# Side-chain replacements in a minibinder against LexA

The target was the bacterial LexA repressor.

Target sequence: MTDTTLSSRQKAILDFIISELKNRGSSPSIHEISDHIGVTSTSTVHYHLAELEKKGQIFRDSKKSRSIRPAKWKFKTADPQTAEDVVDVPVIGEIAAGSPIFAYETYDETIKIARSLISNCEAFILKVKGESMIEDLIDDGDMVLVRKQNYASNGDIVVALVEEDKATLKRFYLENGRIKLQPANSKLQPFYVEHLTILGRVISVIRPMERKAAILSQD

Starting binder sequence: QYYPLEKYLLNRLGKKVDEVRENPGSSARARERVRRMAERFLRELERAERDEFIDRAIESVREMIERLQ

Folding the sequences together gives this model.
Amino acid sequence: MTDTTLSSRQKAILDFIISELKNRGSSPSIHEISDHIGVTSTSTVHYHLAELEKKGQIFRDSKKSRSIRPAKWKFKTADPQTAEDVVDVPVIGEIAAGSPIFAYETYDETIKIARSLISNCEAFILKVKGESMIEDLIDDGDMVLVRKQNYASNGDIVVALVEEDKATLKRFYLENGRIKLQPANSKLQPFYVEHLTILGRVISVIRPMERKAAILSQD
Amino acid sequence: QYYPLEKYLLNRLGKKVDEVRENPGSSARARERVRRMAERFLRELERAERDEFIDRAIESVREMIERLQ
């Protein structure tokens, strides 16, 4: 262990990297480091980063901006191709039972989602309108994170189309060769369809809790 | 591997474009709203990993936007 041999400048750089990761969630750029330590030359910063790396204090990917990580920071998995920790997932529109999906009628809106939650699959978000799924704890104003896929397993909550263009958000079952859509209330009778276009599987519900009181007061 | 959402959205958008172009009573506001929907969908398609389907979808949406000008 040679970490006690850091220069005061190298220690300042390391402390700045740790502080930026804690406070902002991303490592600083080379220029931000040069500004912090009061040098005008980025080659000086590169020299010190190379020394920190040689001494085992940081890791970095020279092909990626903002890739510097302290060695004692929580280690990433063995797969360096997952260096991006979040994915921008589009909010594409609203879903209300029995209606077409009303897509892209509002401002561009994306939500940053942890990559591990999506497992490298493509996803989209829909805002729920109405109370059709309230007993599965999916309520008006919630968002559903939907993994794009055209298949489902028994018990999955799916976003799907019936009668070509009518949206549904229901639990899916294949039962005796028939597609069964179970309402959220298990005491309600299921209904069966001959054809269903699956747009995806719900993998999470997102409820902005900061607006819960306003949601409850809505007309 | 299959694109059910994108196919659905292309079909929906195409119907809306036809509706505002073929209805002489359509307002300029209605056409502008459909153009903005198409432009947002185009931006999402352009962010996707390219393949033959996505390339054709992009081309189709660009043609729809031109028809609204």

All structures and binding outcomes described here were computed, and none was measured experimentally.

## Helix 1 and neighbouring positions

The predicted affinity of the L5E+Y8F+L9Y variant came out far behind that of the starting design, which remained the running best. In binder helix 1, L5 had rested against target I92, F124 and L199, while Y8 had contacted target I101, L161 and D165 and hydrogen-bonded to the I101 backbone. Binder L9 had only grazed the target. The variant could not be placed reliably, but a charge in a hydrophobic patch and the loss of the tyrosine hydroxyl were both plausible costs.

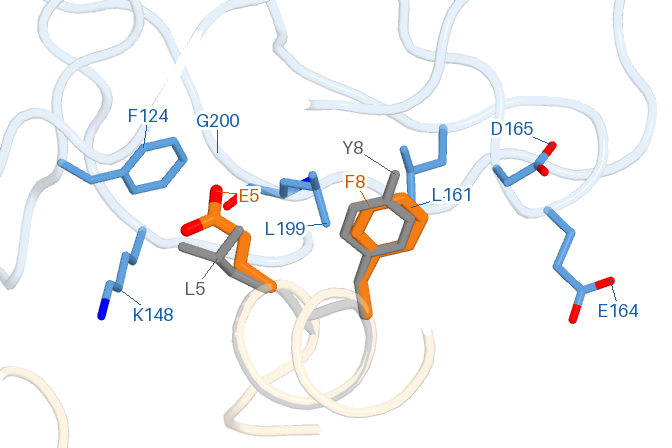
Binder Y8F and L5E are overlaid on the earlier pose near target F124, L161 and L199, with old side chains in gray, new ones in orange and target residues in blue. Throughout, dashed lines are the polar contacts of just the one model drawn; the text counts only contacts that most of the models share.

With R12F+K16I, interaction with the target was predicted to be disfavoured. Binder R12 had lain against target P100, and binder K16 had brushed target E105. No dependable pose emerged. Exchanging two flexible, positive side chains for hydrophobic ones may have suited this partly acidic surface poorly.

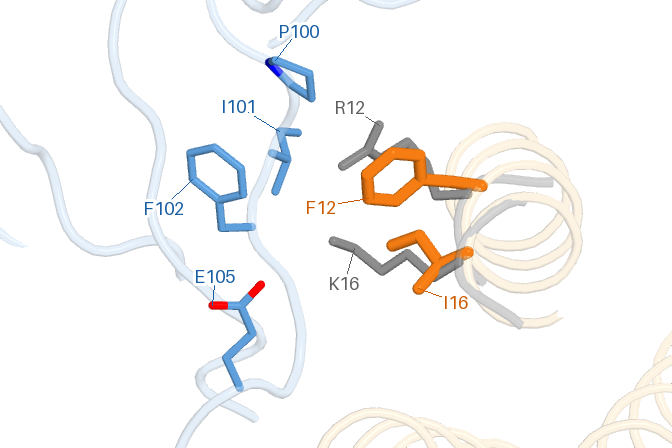
Binder R12F and K16I are overlaid on the earlier pose beside target P100, F102 and E105.

The binder carrying L9D+R33Q+F41Y underperformed the running best by a wide margin in predicted binding. Binder L9 had lightly touched target I92, A103 and Y104; in helix 2, R33 had skimmed target E105 and F41 had leaned on target Y104. The variant's placement was uncertain. Aspartate among largely nonpolar neighbours was a possible liability, though its effect was not isolated.

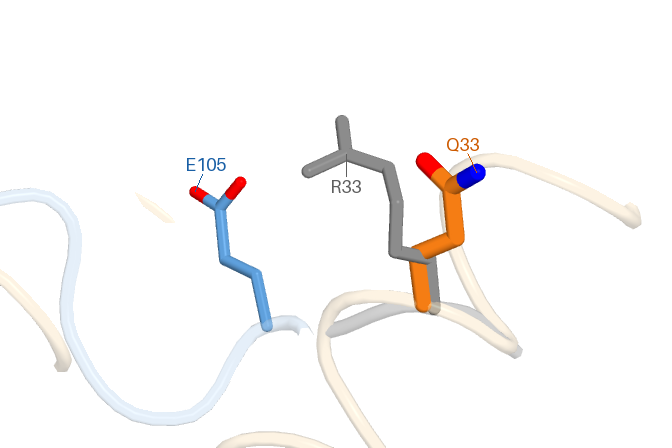
Binder R33Q is overlaid on the earlier pose next to target E105.

## Aromatic and charged contacts along both helices

For F41Y+R43Q+E44K, the calculations indicated a probable loss in affinity. Binder F41 and E44 had both contacted target Y104, with E44 also reaching target P90, and binder R43 had formed a salt bridge with target D108. Glutamine could not preserve that charge pair, but without a reliable pose the loss could not be traced to any one replacement.

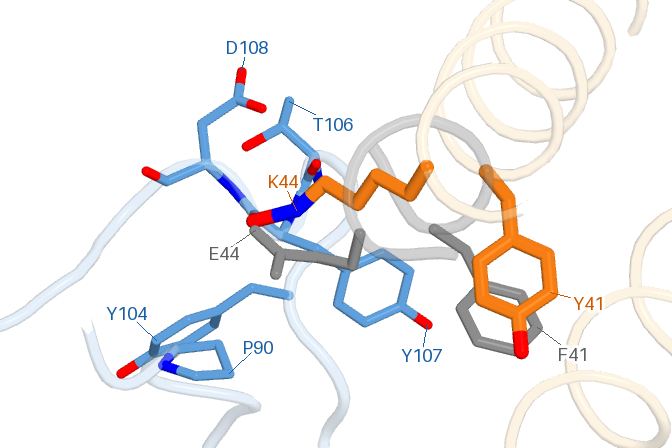
Binder E44K and F41Y are shown with target P90, Y104 and Y107.

Set against the running best, P4M+L5W+Y8K fell far behind in predicted affinity. Binder P4 had touched target L199, beside the patch occupied by binder L5. No trustworthy pose was obtained. Tryptophan may have been too bulky for the leucine site, and lysine lacked the ring that binder Y8 had laid against target I101 and L161.

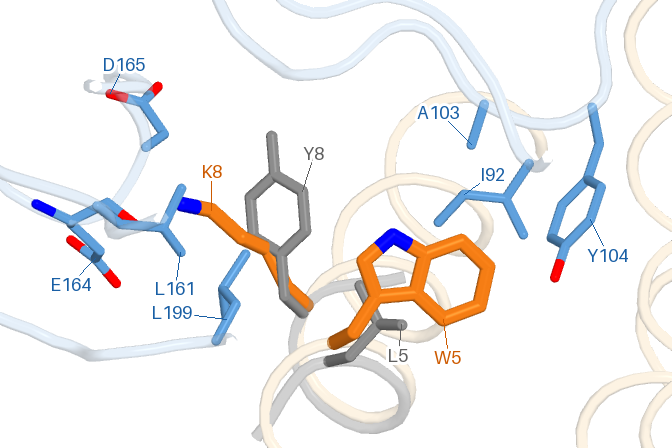
Binder L5W and Y8K are overlaid on the earlier pose among target I92, L161, D165 and L199.

Under R40Y+F41H, the modelled interaction was disfavoured. Binder R40 had hydrogen-bonded to the backbone of target V91, Y107 and E109, contacted target Y104 and D108, and formed a salt bridge with D108. In the variant, binder Y40 met only target Y107, and H41 kept no consistent contact where F41 had met target Y104. The pose shifted, also separating binder R43 from its salt bridge with target D108 and binder E44 from target P90. The more polar histidine may have left helix 2 less firmly seated.

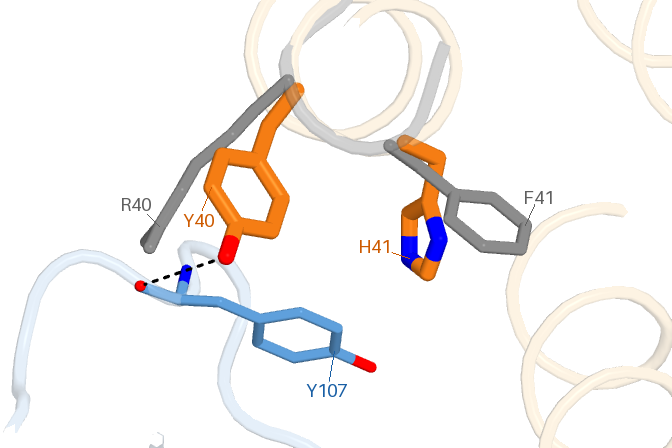
Binder R40Y and F41H are shown near target Y107, with the old binder overlaid on the new pose.

The L5R+R33K+F41S binder greatly underperformed the running best in predicted binding and could not be positioned with confidence. Binder R33K conserved the charge at a marginal contact with target E105. The likelier costs were an arginine facing target I92, F124 and L199 and the removal of the ring beside target Y104.

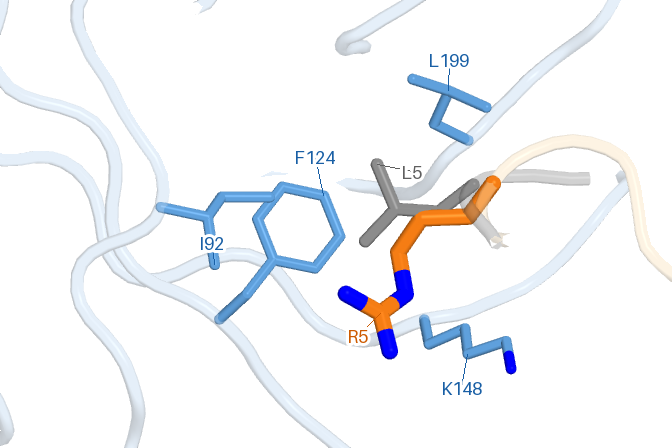
Binder L5R is shown with target I92, F124, K148 and L199.

The prediction for L5I+E6Y+R40E was a large loss in affinity. Binder E6 had formed a salt bridge with target K148, although it also sat near the like-charged target E122. The new pose was unresolved. Tyrosine could not retain the bridge, glutamate at binder position 40 might have repelled target D108, and isoleucine changed the shape offered to the hydrophobic patch.

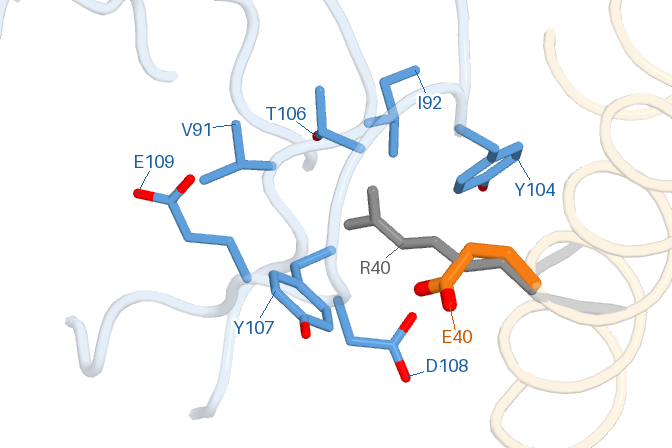
Binder R40E is overlaid on the earlier pose near target V91, Y107, D108 and E109.

The computed affinity of R12Q+E44K came out behind the running best. Binder Q12 merely grazed target D165 instead of resting on target P100, and binder K44 only brushed target P90 and Y107, where E44 had sat against P90 and Y104. As the pose moved, binder R40 lost contact with target Y104 and its hydrogen bonds to the Y107 and E109 backbone. New contacts from binder P4, L5 and K15 to target T197, K148 and D165, respectively, apparently did not compensate.

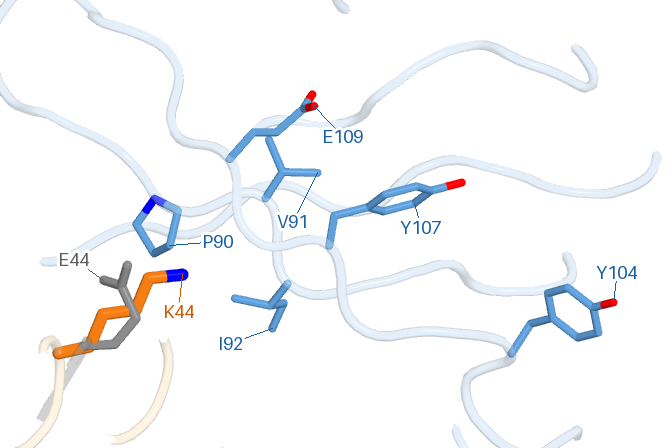
Binder E44K is shown with target P90, Y104 and Y107.

With E6W+R43H, the interaction was predicted to be strongly disfavoured, and no reliable pose was found. The replaced binder residues had formed salt bridges from separate helices, E6 to target K148 and R43 to target D108. Neither tryptophan nor a mostly neutral histidine was likely to reproduce them.

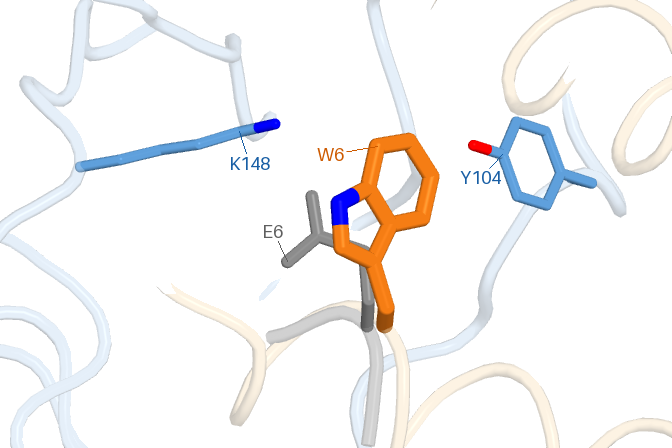
Binder E6W is shown with target Y104 and K148.

## The first turns of helix 1

The binder carrying P4G+N11R outperformed the running best in predicted binding and took its place. Binder N11 had made no lasting contact, whereas R11 formed a salt bridge with target D165 and hydrogen-bonded to the target E164 backbone. A long, positive side chain plausibly suited this acidic loop. Binder G4 retained only a faint touch on target L199, but binder Y2 gained contact with target Q149 and a hydrogen bond to the I198 backbone, perhaps because glycine freed the N terminus. Binder K15 also paired with target D165, while binder R40 lost its bond to the target E109 backbone. Both replacements were carried forward, their separate contributions unknown.

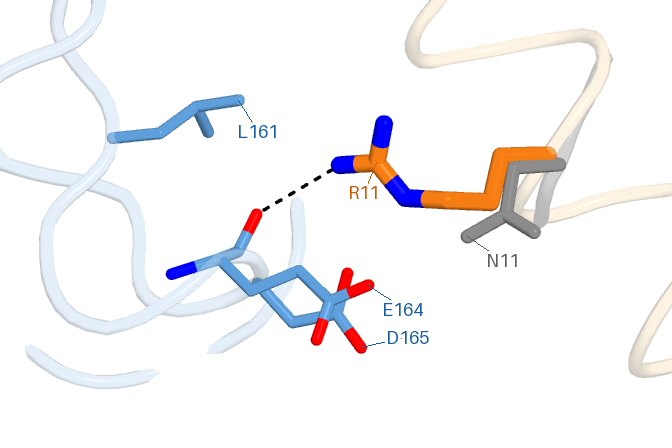
Binder N11R is shown with target L161, E164 and D165.

For Y8F+L9A+R11E, the models pointed to a large drop in affinity and gave no dependable pose. Binder E11 reversed the charge facing target E164 and D165, probably turning attraction into repulsion. Binder F8 also lacked the hydroxyl available for bonding to the target I101 backbone, and A9 offered less surface toward target I92.

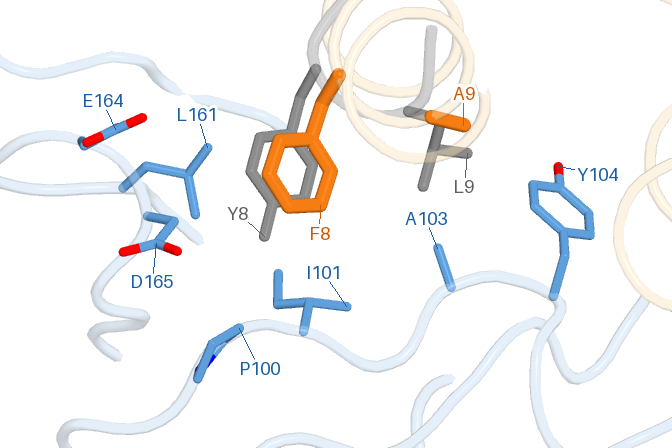
Binder Y8F and L9A are shown near target I101, A103, Y104 and L161.

## Helix 2 and the target loop around Y104

The predicted affinity of E6M+M37W+F41L came out far behind the running best. Binder M37 had rested on target Y104 and E105, but W37 only skimmed E105 and Y107. Binder L41 lost the contact of F41 with target Y104, and binder M6 lost the salt bridge to target K148. Binder Y2 gained contact with K148, yet the results suggested that hydrophobic side chains of different shapes could not simply be exchanged around target Y104.

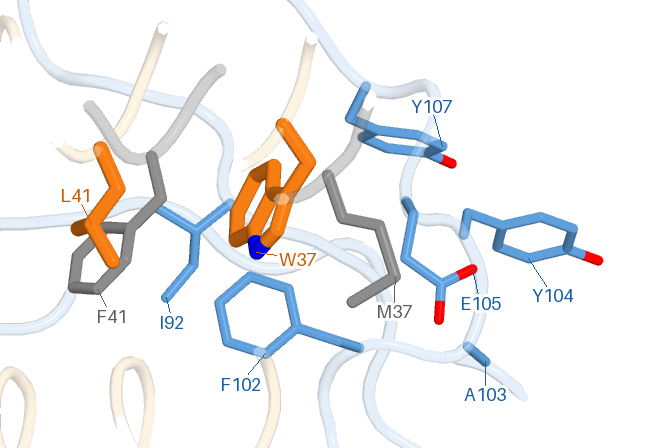
Binder M37W and F41L are shown beside target Y104, E105 and Y107.

Under R40Y+E44D+A48I, interaction with the target was predicted to be favoured, and all three replacements entered the running best. Binder Y40 gave up the hydrogen bonds of R40 to the target Y104, E105 and Y107 backbone, and lay against Y104, T106 and Y107. The shorter binder D44 kept the contacts with target P90 and Y104 and added hydrogen bonds to Y104 and Y107. Binder loop residue I48 lightly touched target K148, where A48 had made no stable contact. Binder R43 also settled against target Y107, and binder E6 no longer lay close to target E122.

An aromatic ring and a short hydrogen-bond acceptor seemed to complement the two target tyrosines. Because R40Y had fared worse alongside F41H, any benefit from it probably depended on its neighbours.

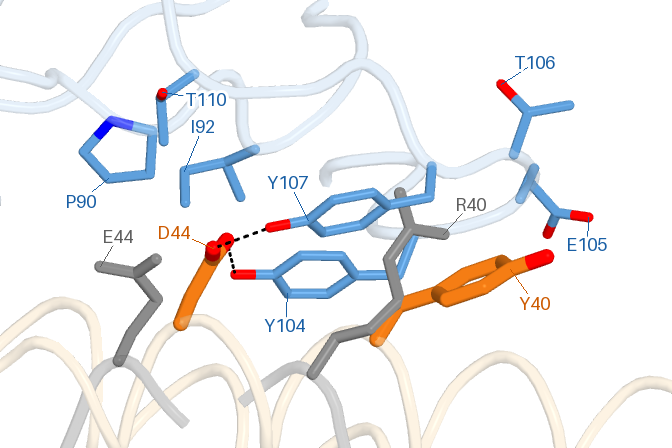
Binder R40Y and E44D are shown with target P90, Y104, T106 and Y107.

## The N-terminal segment and helix 2

The Q1N+Y2N binder underperformed the running best in predicted binding. Binder Q1 had only grazed target E122, and N1 made no persistent contact. Binder Y2 had lain across target Q149, N150 and L199 and hydrogen-bonded to the I198 backbone, whereas N2 kept only the Q149 contact. The smaller side chain at position 2 was therefore the likelier cause.

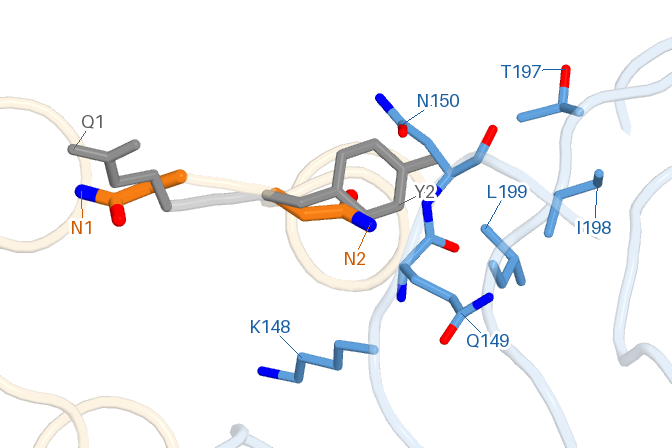
Binder Y2N and Q1N are shown near target Q149, N150, I198 and L199.

For E6P+M37F, a large loss in affinity was predicted. Binder P6 lost the salt bridge to target K148, and proline may also have distorted helix 1. Binder F37 still met target Y104, as M37 had. Elsewhere, binder K15 lost its bridge to target D165, binder R43 left target Y107, and binder Y40 exchanged contact with target T106 for D108.

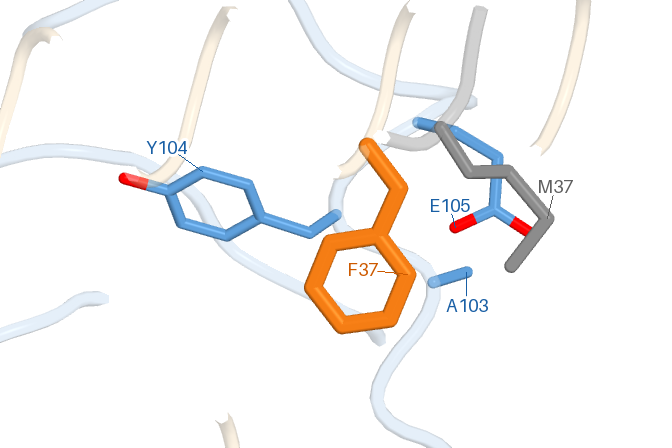
Binder M37F is shown with target A103, Y104 and E105.

## The interface as a whole

The best design overall carried P4G+N11R+R40Y+E44D+A48I. It was predicted to bind far better than the starting design, and its interface was modelled with confidence.

Final binder sequence: QYYGLEKYLLRRLGKKVDEVRENPGSSARARERVRRMAEYFLRDLERIERDEFIDRAIESVREMIERLQ

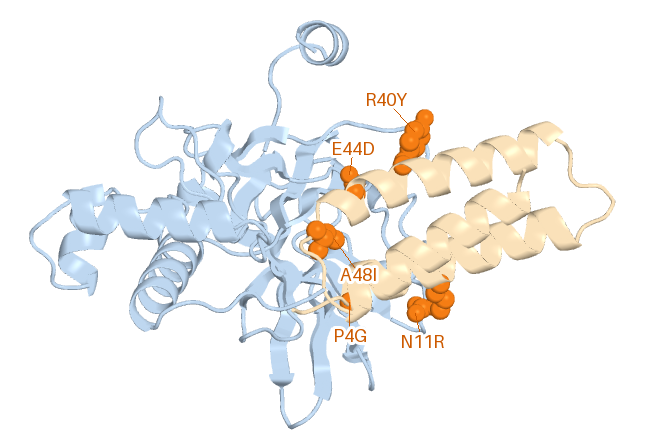
The whole final complex is shown with the target in pale blue, the binder in pale orange and side chains that differ from the start as orange spheres.

Since replacements were always combined, preferences at single positions remained inferences. Along helix 1 and its preceding loop, the predictions favoured hydrophobic anchors flanked by complementary charges. Binder L5 and L9 covered target I92, with L5 also meeting F124, and binder Y2 and Y8 combined broad rings with hydrogen bonds to the target backbone. An acid at binder position 6 paired with target K148, basic residues at 11 and 15 faced target D165, and binder R12 rested on target P100.

On helix 2, the predictions favoured surrounding target Y104 and Y107 with methionine at binder position 37, tyrosine at 40, phenylalanine at 41, arginine at 43 and aspartate at 44. They weighed against variants that put charges at binder positions 5 or 9, removed the acid at 6, shortened Y2, replaced Y8 or F41, enlarged M37, or introduced an acid at 11 or a lysine at 44.